# Side-chain choices in a nanobody against an actinomycete methyltransferase domain-containing protein

Target sequence: MSEPQRDAQEFWDEFYDGDDRIWSGWVNVHLALIAAGLAPGRALDLGCGEGADAIWLAEKGWQVLAVDVSANALDRARAAARQREVLPHIHFERHDLSDSFPAGRFDLVSAQFLHSPARLERDTVLRRAAEAVAAGGLLLIVDHGAAPPWAGEQAHAHHFAAAEEVLAGLRLDHARWERLRVGTAERDAVGPDGQTATLTDNVILLRRTPNGDVQAAS

Starting nanobody (VHH) sequence: QVQLQESGGGLVQAGGSLRLSCTTSGFLSGRSAISWFRQAPGEEREFVGAILLAGGIRDYADSVKGRFTISRDNAKNTFYLQMNSLKTEDTAVYYCAKGAVRGLVPYRPPPDYWGQGTQVTVSS

Here is the predicted structure of the unmutated complex.
């Protein structure tokens, strides 16, 4: 036990060229896994927060549109992107996604833990996320499948929709979408006070068929 | 060149536990996945579970979720399949396999390399 942290650090250094943001959980591991298999293109990061995922994608060659409702979070994200010299590759927009949605078509649309105790029209937002996927592009939705053990009592009482339930709510034309992953995955995680646990994530990964809509999406 | 060697198979009574080991050689990258498959007599090889080295993400077949756990010994190139609450239907030859995450199959990449297999027999 005296070596677990050191061994873990050596392990992650081999995985991501020493990028501890993935090991620490700052960059979403499902996003990193999926993006590693793709040639970079245009990405939409829904609920980008302080920009960890968007900055990481930009460093890997993506052109990113990153959106969040919090002007304060976006200000920090812009500063962080500037410091890492990727700001020209990221466009940050403020959106309350229940009220507005960014324009464009993207090779990767990512919604990582997109929940709010405040008003969020989640089904509508996720349907618009699907509409923003270019032909041949991917939609990645990641949610908690259960409350982490360090979460408060109210989080443990929360209903966690199954991945199939979330997918059904999107009401997609199944002829135009391929299901690459709909289900759970486990990962080890470290909580805010250093607690360790195995977390369950619900993962939806869909590909829009290369036919595109109406023969040639422009 | 990747070489895979399984060990730890044997006879165990239903309800019991067994730990299989897979020792690997050669280079493992952040895109590598180590997976376990099994094959019962007269059946096709079936996916049991995988660990994706990127992020330590683990995925399991529904038939083993909650009973089987995959782990890695970082000081050694050794991966483990811990099998608890074993049932007679878990009887099979278990294979360790290595693939790489690529394209549209990131969670269960098809294996490129296979071990020789180790027999697990669960008696009632």
């Amino acid at each position: 036990m005296s070596e677990p942290q050191r061994d873990a650090q050596e392990f992650w250094d081999e995985f991501y060229d020493g990028d501890d943001r993935i090991w620490s959980g700052w960059v979403n591991v499902h996003l990193a896994l999926i993006a590693a298999g793709l040639a970079p293109g245009r990405a939409l990061d829904l609920g980008c927060g302080e920009g960890a995922d968007a900055i990481w994608l930009a460093e890997k060659g993506w052109q990113v549109l990153a959106v969040d409702v919090s002007a304060n979070a976006l200000d920090r994200a812009r500063a962080a992107a500037r410091q890492r010299e990727v700001l020209p590759h990221i466009h940050f927009e403020r959106h309350d996604l229940s009220d507005s949605f960014p324009a464009g078509r993207f090779d990767l649309v990512s919604a990582q833990f997109l929940h709010s105790p405040a008003r969020l029209e989640r089904d509508t937002v996720l349907r618009r996320a699907a509409e923003a996927v270019a032909a041949g592009g991917l939609l990645l939705i990641v949610d908690h499948g259960a409350a982490p053990p360090w979460a408060g009592e109210q989080a443990h009482a929360h209903h966690f929709a199954a991945a199939e339930e979330v997918l059904a709510g999107l009401r997609l034309d199944h002829a135009r979408w391929e299901r690459l992953r709909v289900g759970t995955a486990e990962r080890d995680a470290v909580g805010p006070d250093g607690q360790t646990a195995t977390l369950t994530d619900n993962v939806i990964l869909l590909r829009r068929t290369p036919n595109g809509d109406v023969q040639a999406a422009s | 060149q990747v070489q895979l060697q399984e060990s730890g198979g044997g006879l165990v009574q239903a309800g019991g536990s067994l730990r299989l080991s897979c020792t690997t050689s050669g280079f493992l990258s952040g895109r590598s996945a180590i997976s376990w498959f099994r094959q019962a007599p007269g059946e096709e090889r079936e996916f049991v579970g995988a660990i994706l080295l990127a992020g330590g993400i683990r995925d399991y077949a529904d038939s083993v979720k909650g009973r089987f756990t995959i782990s890695r010994d970082n000081a050694k190139n050794t991966f483990y399949l811990q099998m608890n609450s074993l049932k007679t239907e878990d009887t099979a030859v278990y294979y360790c396999a290595k693939g790489a995450v690529r394209g549209l199959v990131p969670y269960r990449p098809p294996p490129d390399y296979w071990g020789q297999g180790t027999q697990v027999t669960v008696s009632s």

The site spans a largely nonpolar helical patch of the target, including V29, H30 and L33, and neighbouring strands carrying the charged R181, E186 and D188. Numbering is sequential along each chain, with no antibody scheme. All structures and binding effects here are computed predictions, not experimental measurements. Each variant is made from, and compared with, the best design so far.

## CDR2 along the strands and helix

Does D59S push the binder's affinity up or down?

Result: Far down, by prediction. Binder D59 forms a salt bridge with target R181, and with serine the complex cannot be modelled reliably. A short, neutral side chain probably cannot replace that charge pairing. D59 stays.

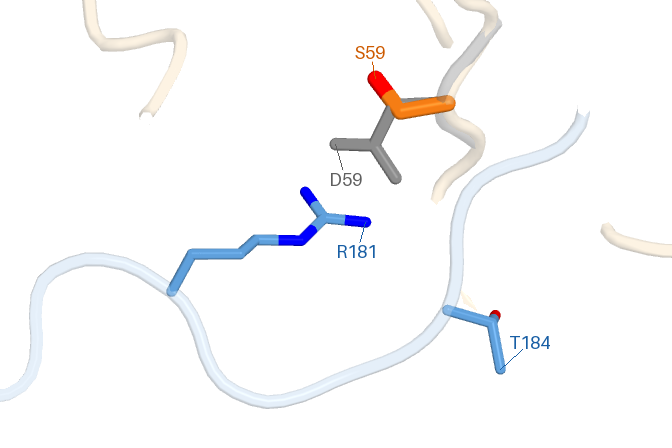
D59S laid onto the earlier design's pose near target R181 and T184, with the old side chain gray, the new one orange and target residues blue. Here and below, any dashes link polar atoms that lie close in one sampled model; the description keeps to bonds found in a majority of the models.

Is I57V a favourable change for binding?

Result: About neutral in the model. Isoleucine rests against target V29 and H30; valine keeps both and reaches L33. The pose shifts, however, parting binder A54 from target Y16 and binder Y107 from target L33. Gains and losses may cancel, and I57 stays.

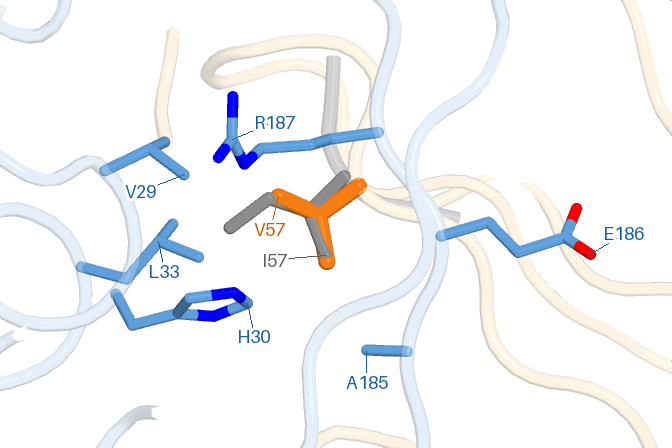
I57V with target V29, H30, L33 and A185 to R187.

What does R58E do to target engagement?

Result: Much weaker engagement is predicted. Binder R58 makes a backbone-to-backbone hydrogen bond with target E186 and a salt bridge with D188. Glutamate gives no dependable binding mode, plausibly because these acidic residues repel it. R58 stays.

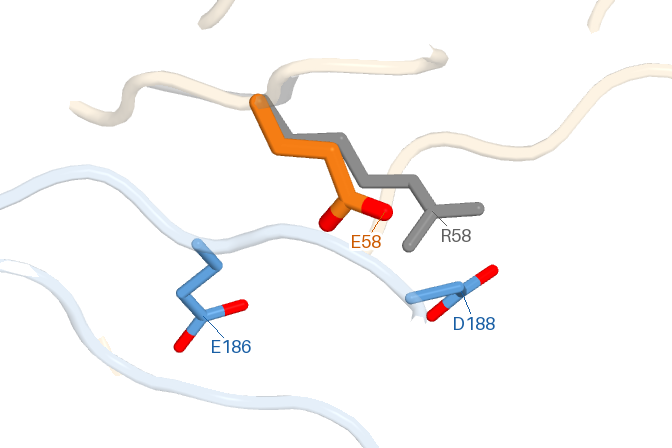
R58E laid onto the earlier design's pose, beside target E186 and D188.

## The loops around the helical patch

Which way does A33I+I57V+L104V move affinity?

Result: Sharply down in the prediction, with no reliable placement of the binder. Beforehand, binder A33 has no stable target contact, I57 meets the helix, and L104 lies against target R207. Since I57V alone is tolerated, the other replacements or the combination probably cause the harm. None is kept.

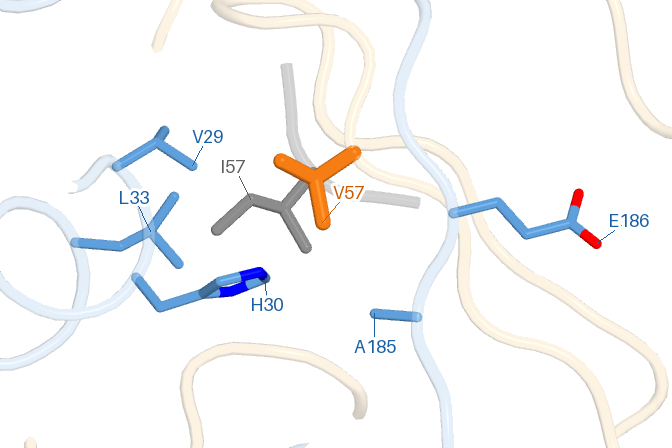
I57V with target V29, H30, L33, A185 and E186.

Would G55F+D59W+Y107E favour binding?

Result: No, it is modelled as highly unfavourable. Binder G55 only grazes the target, but D59 pairs with target R181, while Y107 hydrogen-bonds to target H30 and leans on L33, R181 and V203. No convincing complex remains. Losing the acid, losing the ring or crowding position 55 could each contribute, and the set is dropped.

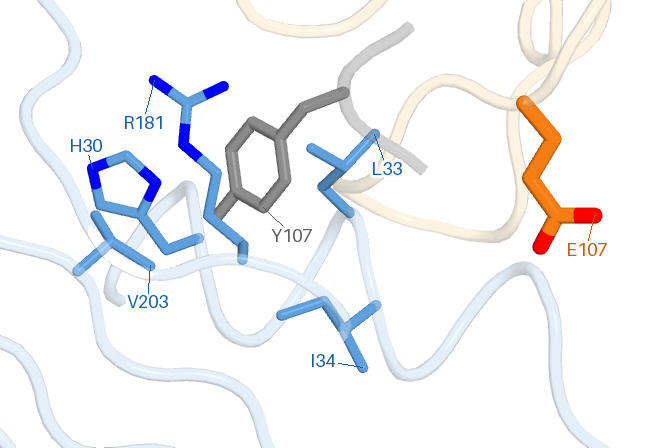
Y107E laid onto the earlier design's pose, among target H30, L33, I34, R181 and V203.

How should engagement respond to A54L+P106V+R108E?

Result: It is expected to weaken greatly. Binder A54 touches target Y16, binder P106 touches target L33, and binder R108 sits near the like-charged target R181. Reversing that charge looks helpful, yet the variant has no trustworthy pose, and the contacts do not reveal why. The starting design stands.

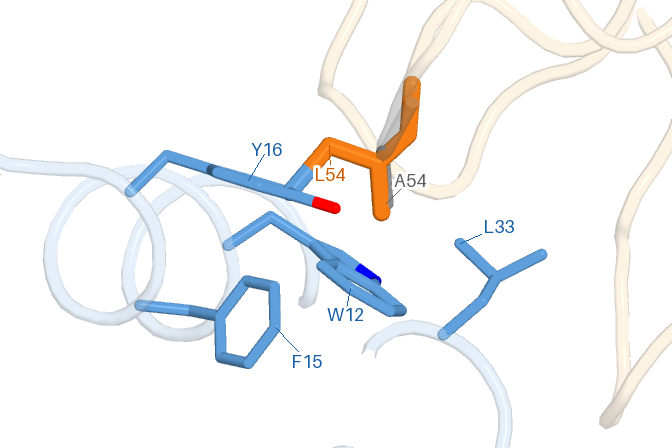
A54L with target W12, F15, Y16 and L33.

Does G30E raise or lower affinity?

Result: It raises predicted affinity. Binder G30 merely brushes target E14 and F15, and glutamate finds no lasting partner. The pose shifts, bringing binder I57 onto target L33 and taking binder A54 off target Y16. The benefit may be indirect, perhaps through loop shape. G30E is carried forward.

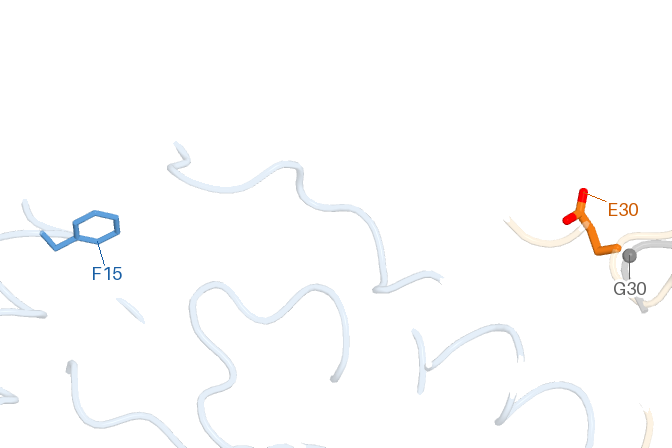
G30E near target F15.

## CDR3 between helix and strands

Is Y107F favourable for binding this target?

Result: No, the prediction is strongly unfavourable. Phenylalanine keeps the ring of binder Y107 but lacks its hydroxyl, and the binder's placement becomes uncertain. This suggests that the hydrogen bond to target H30 matters in the current pose. Y107 stays.

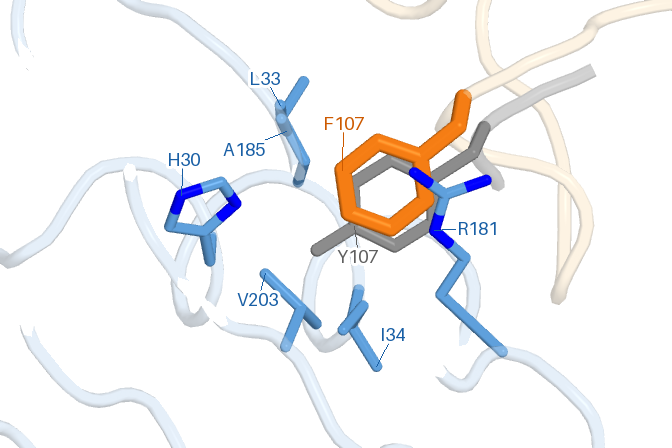
Y107F with target H30, L33, I34, R181, A185 and V203.

What follows for engagement from P106I?

Result: Stronger engagement is predicted. Both proline and isoleucine lie against target L33 and I34. Binder L104 gains target L38, while binder I57 and V101 leave target L33 and binder R31 loses its hydrogen bond to the target's A36 backbone. Isoleucine may fill the nonpolar surface better or relax the loop. P106I joins G30E.

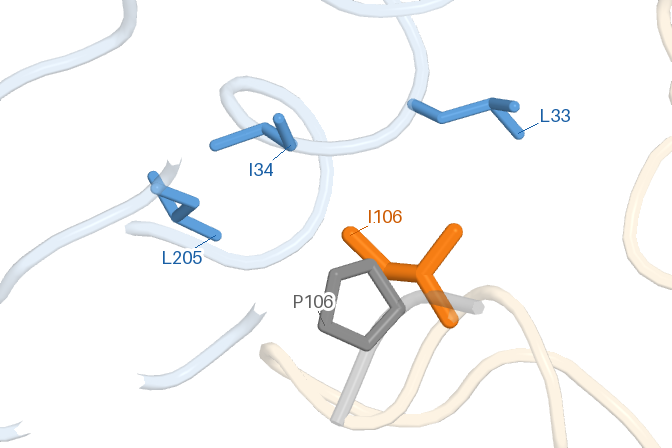
P106I with target L33, I34 and L205.

## CDR2 and its neighbours

Does L52Y+G55E+A100T send affinity up or down?

Result: Far up, as computed. Binder L52 and G55 only skim the target, whereas Y52 presses on target L33 and E55 on V29, A32 and L33, presumably through its methylene groups. Binder T100, like the alanine, makes no consistent contact.

Elsewhere, binder R31 hydrogen-bonds to the backbone of target L33, binder I57 returns to that leucine, and binder Y60 meets target E186. Binder L104 loses target L38, and binder Y107 loses target H30, hydrogen bond included. Fuller coverage of the helix may explain the gain, though no single replacement can be credited. All three are kept.

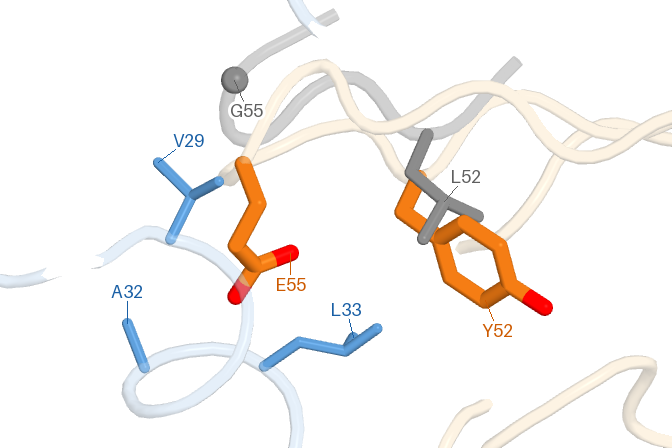
G55E and L52Y with target V29, A32 and L33.

Is R31F+E55G+I57V a favourable combination?

Result: No, predicted binding is far poorer. Binder F31 touches target A36 in place of arginine's hydrogen bond to the target backbone, and G55 gives up glutamate's packing, scarcely reaching target V29. Binder V57 keeps isoleucine's partners. Binder A54 gains target L33, while binder Y107 loses target L205. Positions 31 and 55 are the likelier causes but cannot be separated. The set is dropped.

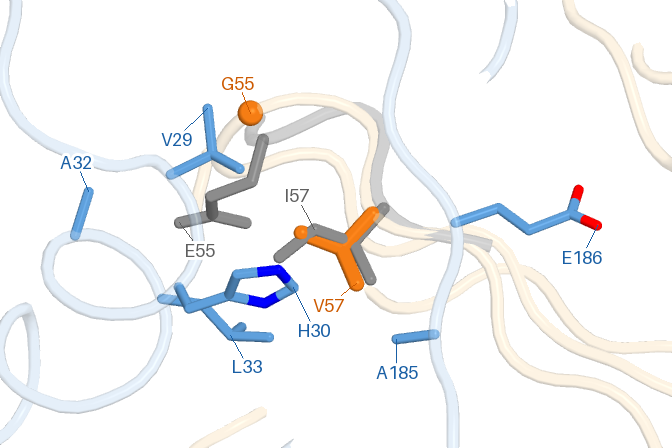
I57V and E55G with target V29, H30, A32, L33, A185 and E186.

What consequence does R58Q have for engagement?

Result: Far weaker engagement is expected. Glutamine cannot form the salt bridge with target D188, and no credible pose emerges. With both neutral and acidic replacements faring badly, arginine's positive charge and reach appear important. R58 stays.

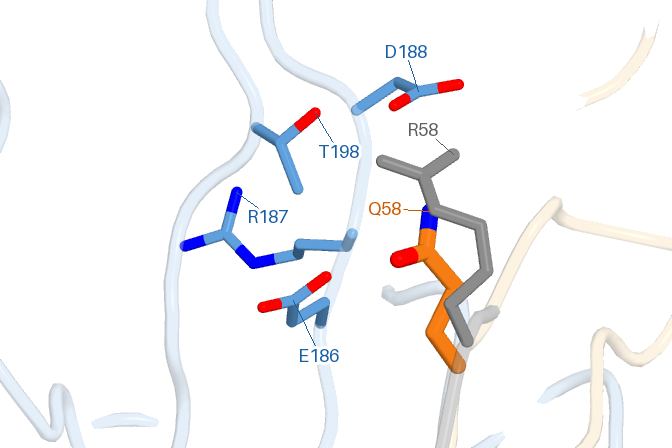
R58Q with target E186, R187, D188 and T198.

## The CDR3 aromatic position and other loop sites

In which direction does E30G+I57V+Y107F shift affinity?

Result: Down, according to the model. Binder position 30 still lacks a stable contact, and V57 keeps the helix contacts. Binder F107 retains target L33, I34, R181 and L205 but loses V203. The penalty is milder than for Y107F earlier, perhaps because the bond to target H30 is already absent. Undoing G30E may also contribute. None is kept.

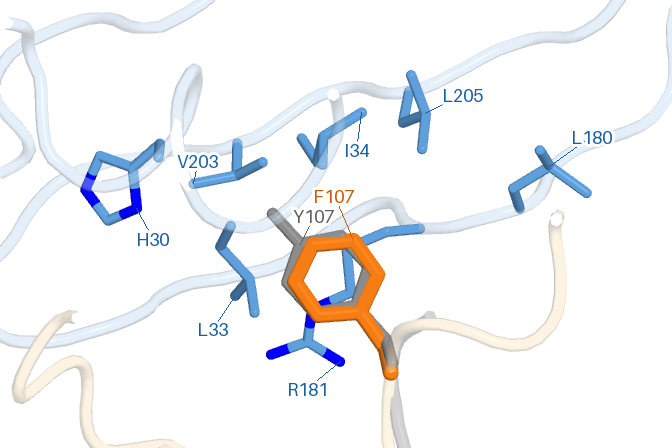
Y107F with target H30, L33, I34, L180, R181, V203 and L205.

Does Y107N favour binding?

Result: No, it is predicted to be very unfavourable. Asparagine touches only target R181, giving up L33, I34, V203 and L205, and binder R108 is no longer near target R181. A small polar side chain probably cannot span this hydrophobic surface. Y107 stays.

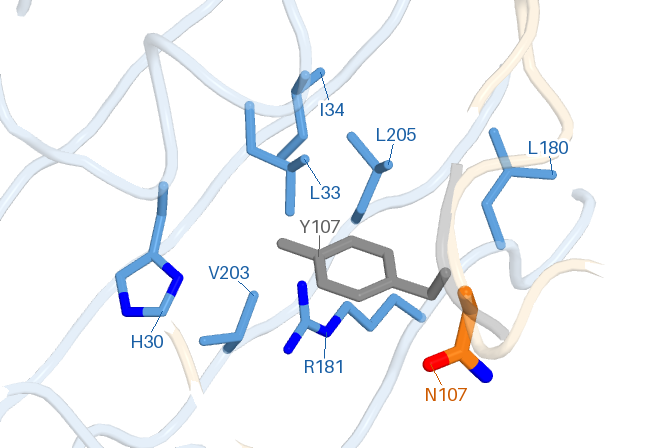
Y107N with target H30, L33, I34, L180, R181, V203 and L205.

## The whole interface

The best design overall carries G30E+L52Y+G55E+A100T+P106I. Its interface is modelled with confidence, and its predicted binding is far better than that of the start.

Its sequence: QVQLQESGGGLVQAGGSLRLSCTTSGFLSERSAISWFRQAPGEEREFVGAIYLAEGIRDYADSVKGRFTISRDNAKNTFYLQMNSLKTEDTAVYYCAKGTVRGLVIYRPPPDYWGQGTQVTVSS

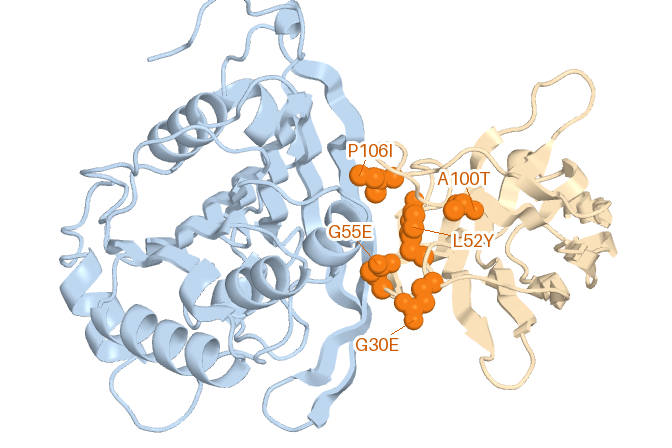
The whole final complex, with the target pale blue, the binder pale orange and side chains that differ from the start as orange spheres.

On the strands, the predictions favour complementary charges: arginine at binder position 58 for target D188, and aspartate at 59 for target R181. Around target L33 they favour broad packing, with isoleucine at binder position 106, isoleucine or valine at 57, and tyrosine at 107 bridging helix and strands. Binder Y52 and E55 are favoured as a set with T100, and E30 helps without a steady contact.

The predictions argue against neutralising either salt bridge, reversing the charge at binder position 58, trading Y107 for phenylalanine or a small polar residue, and giving up R31 and E55 together.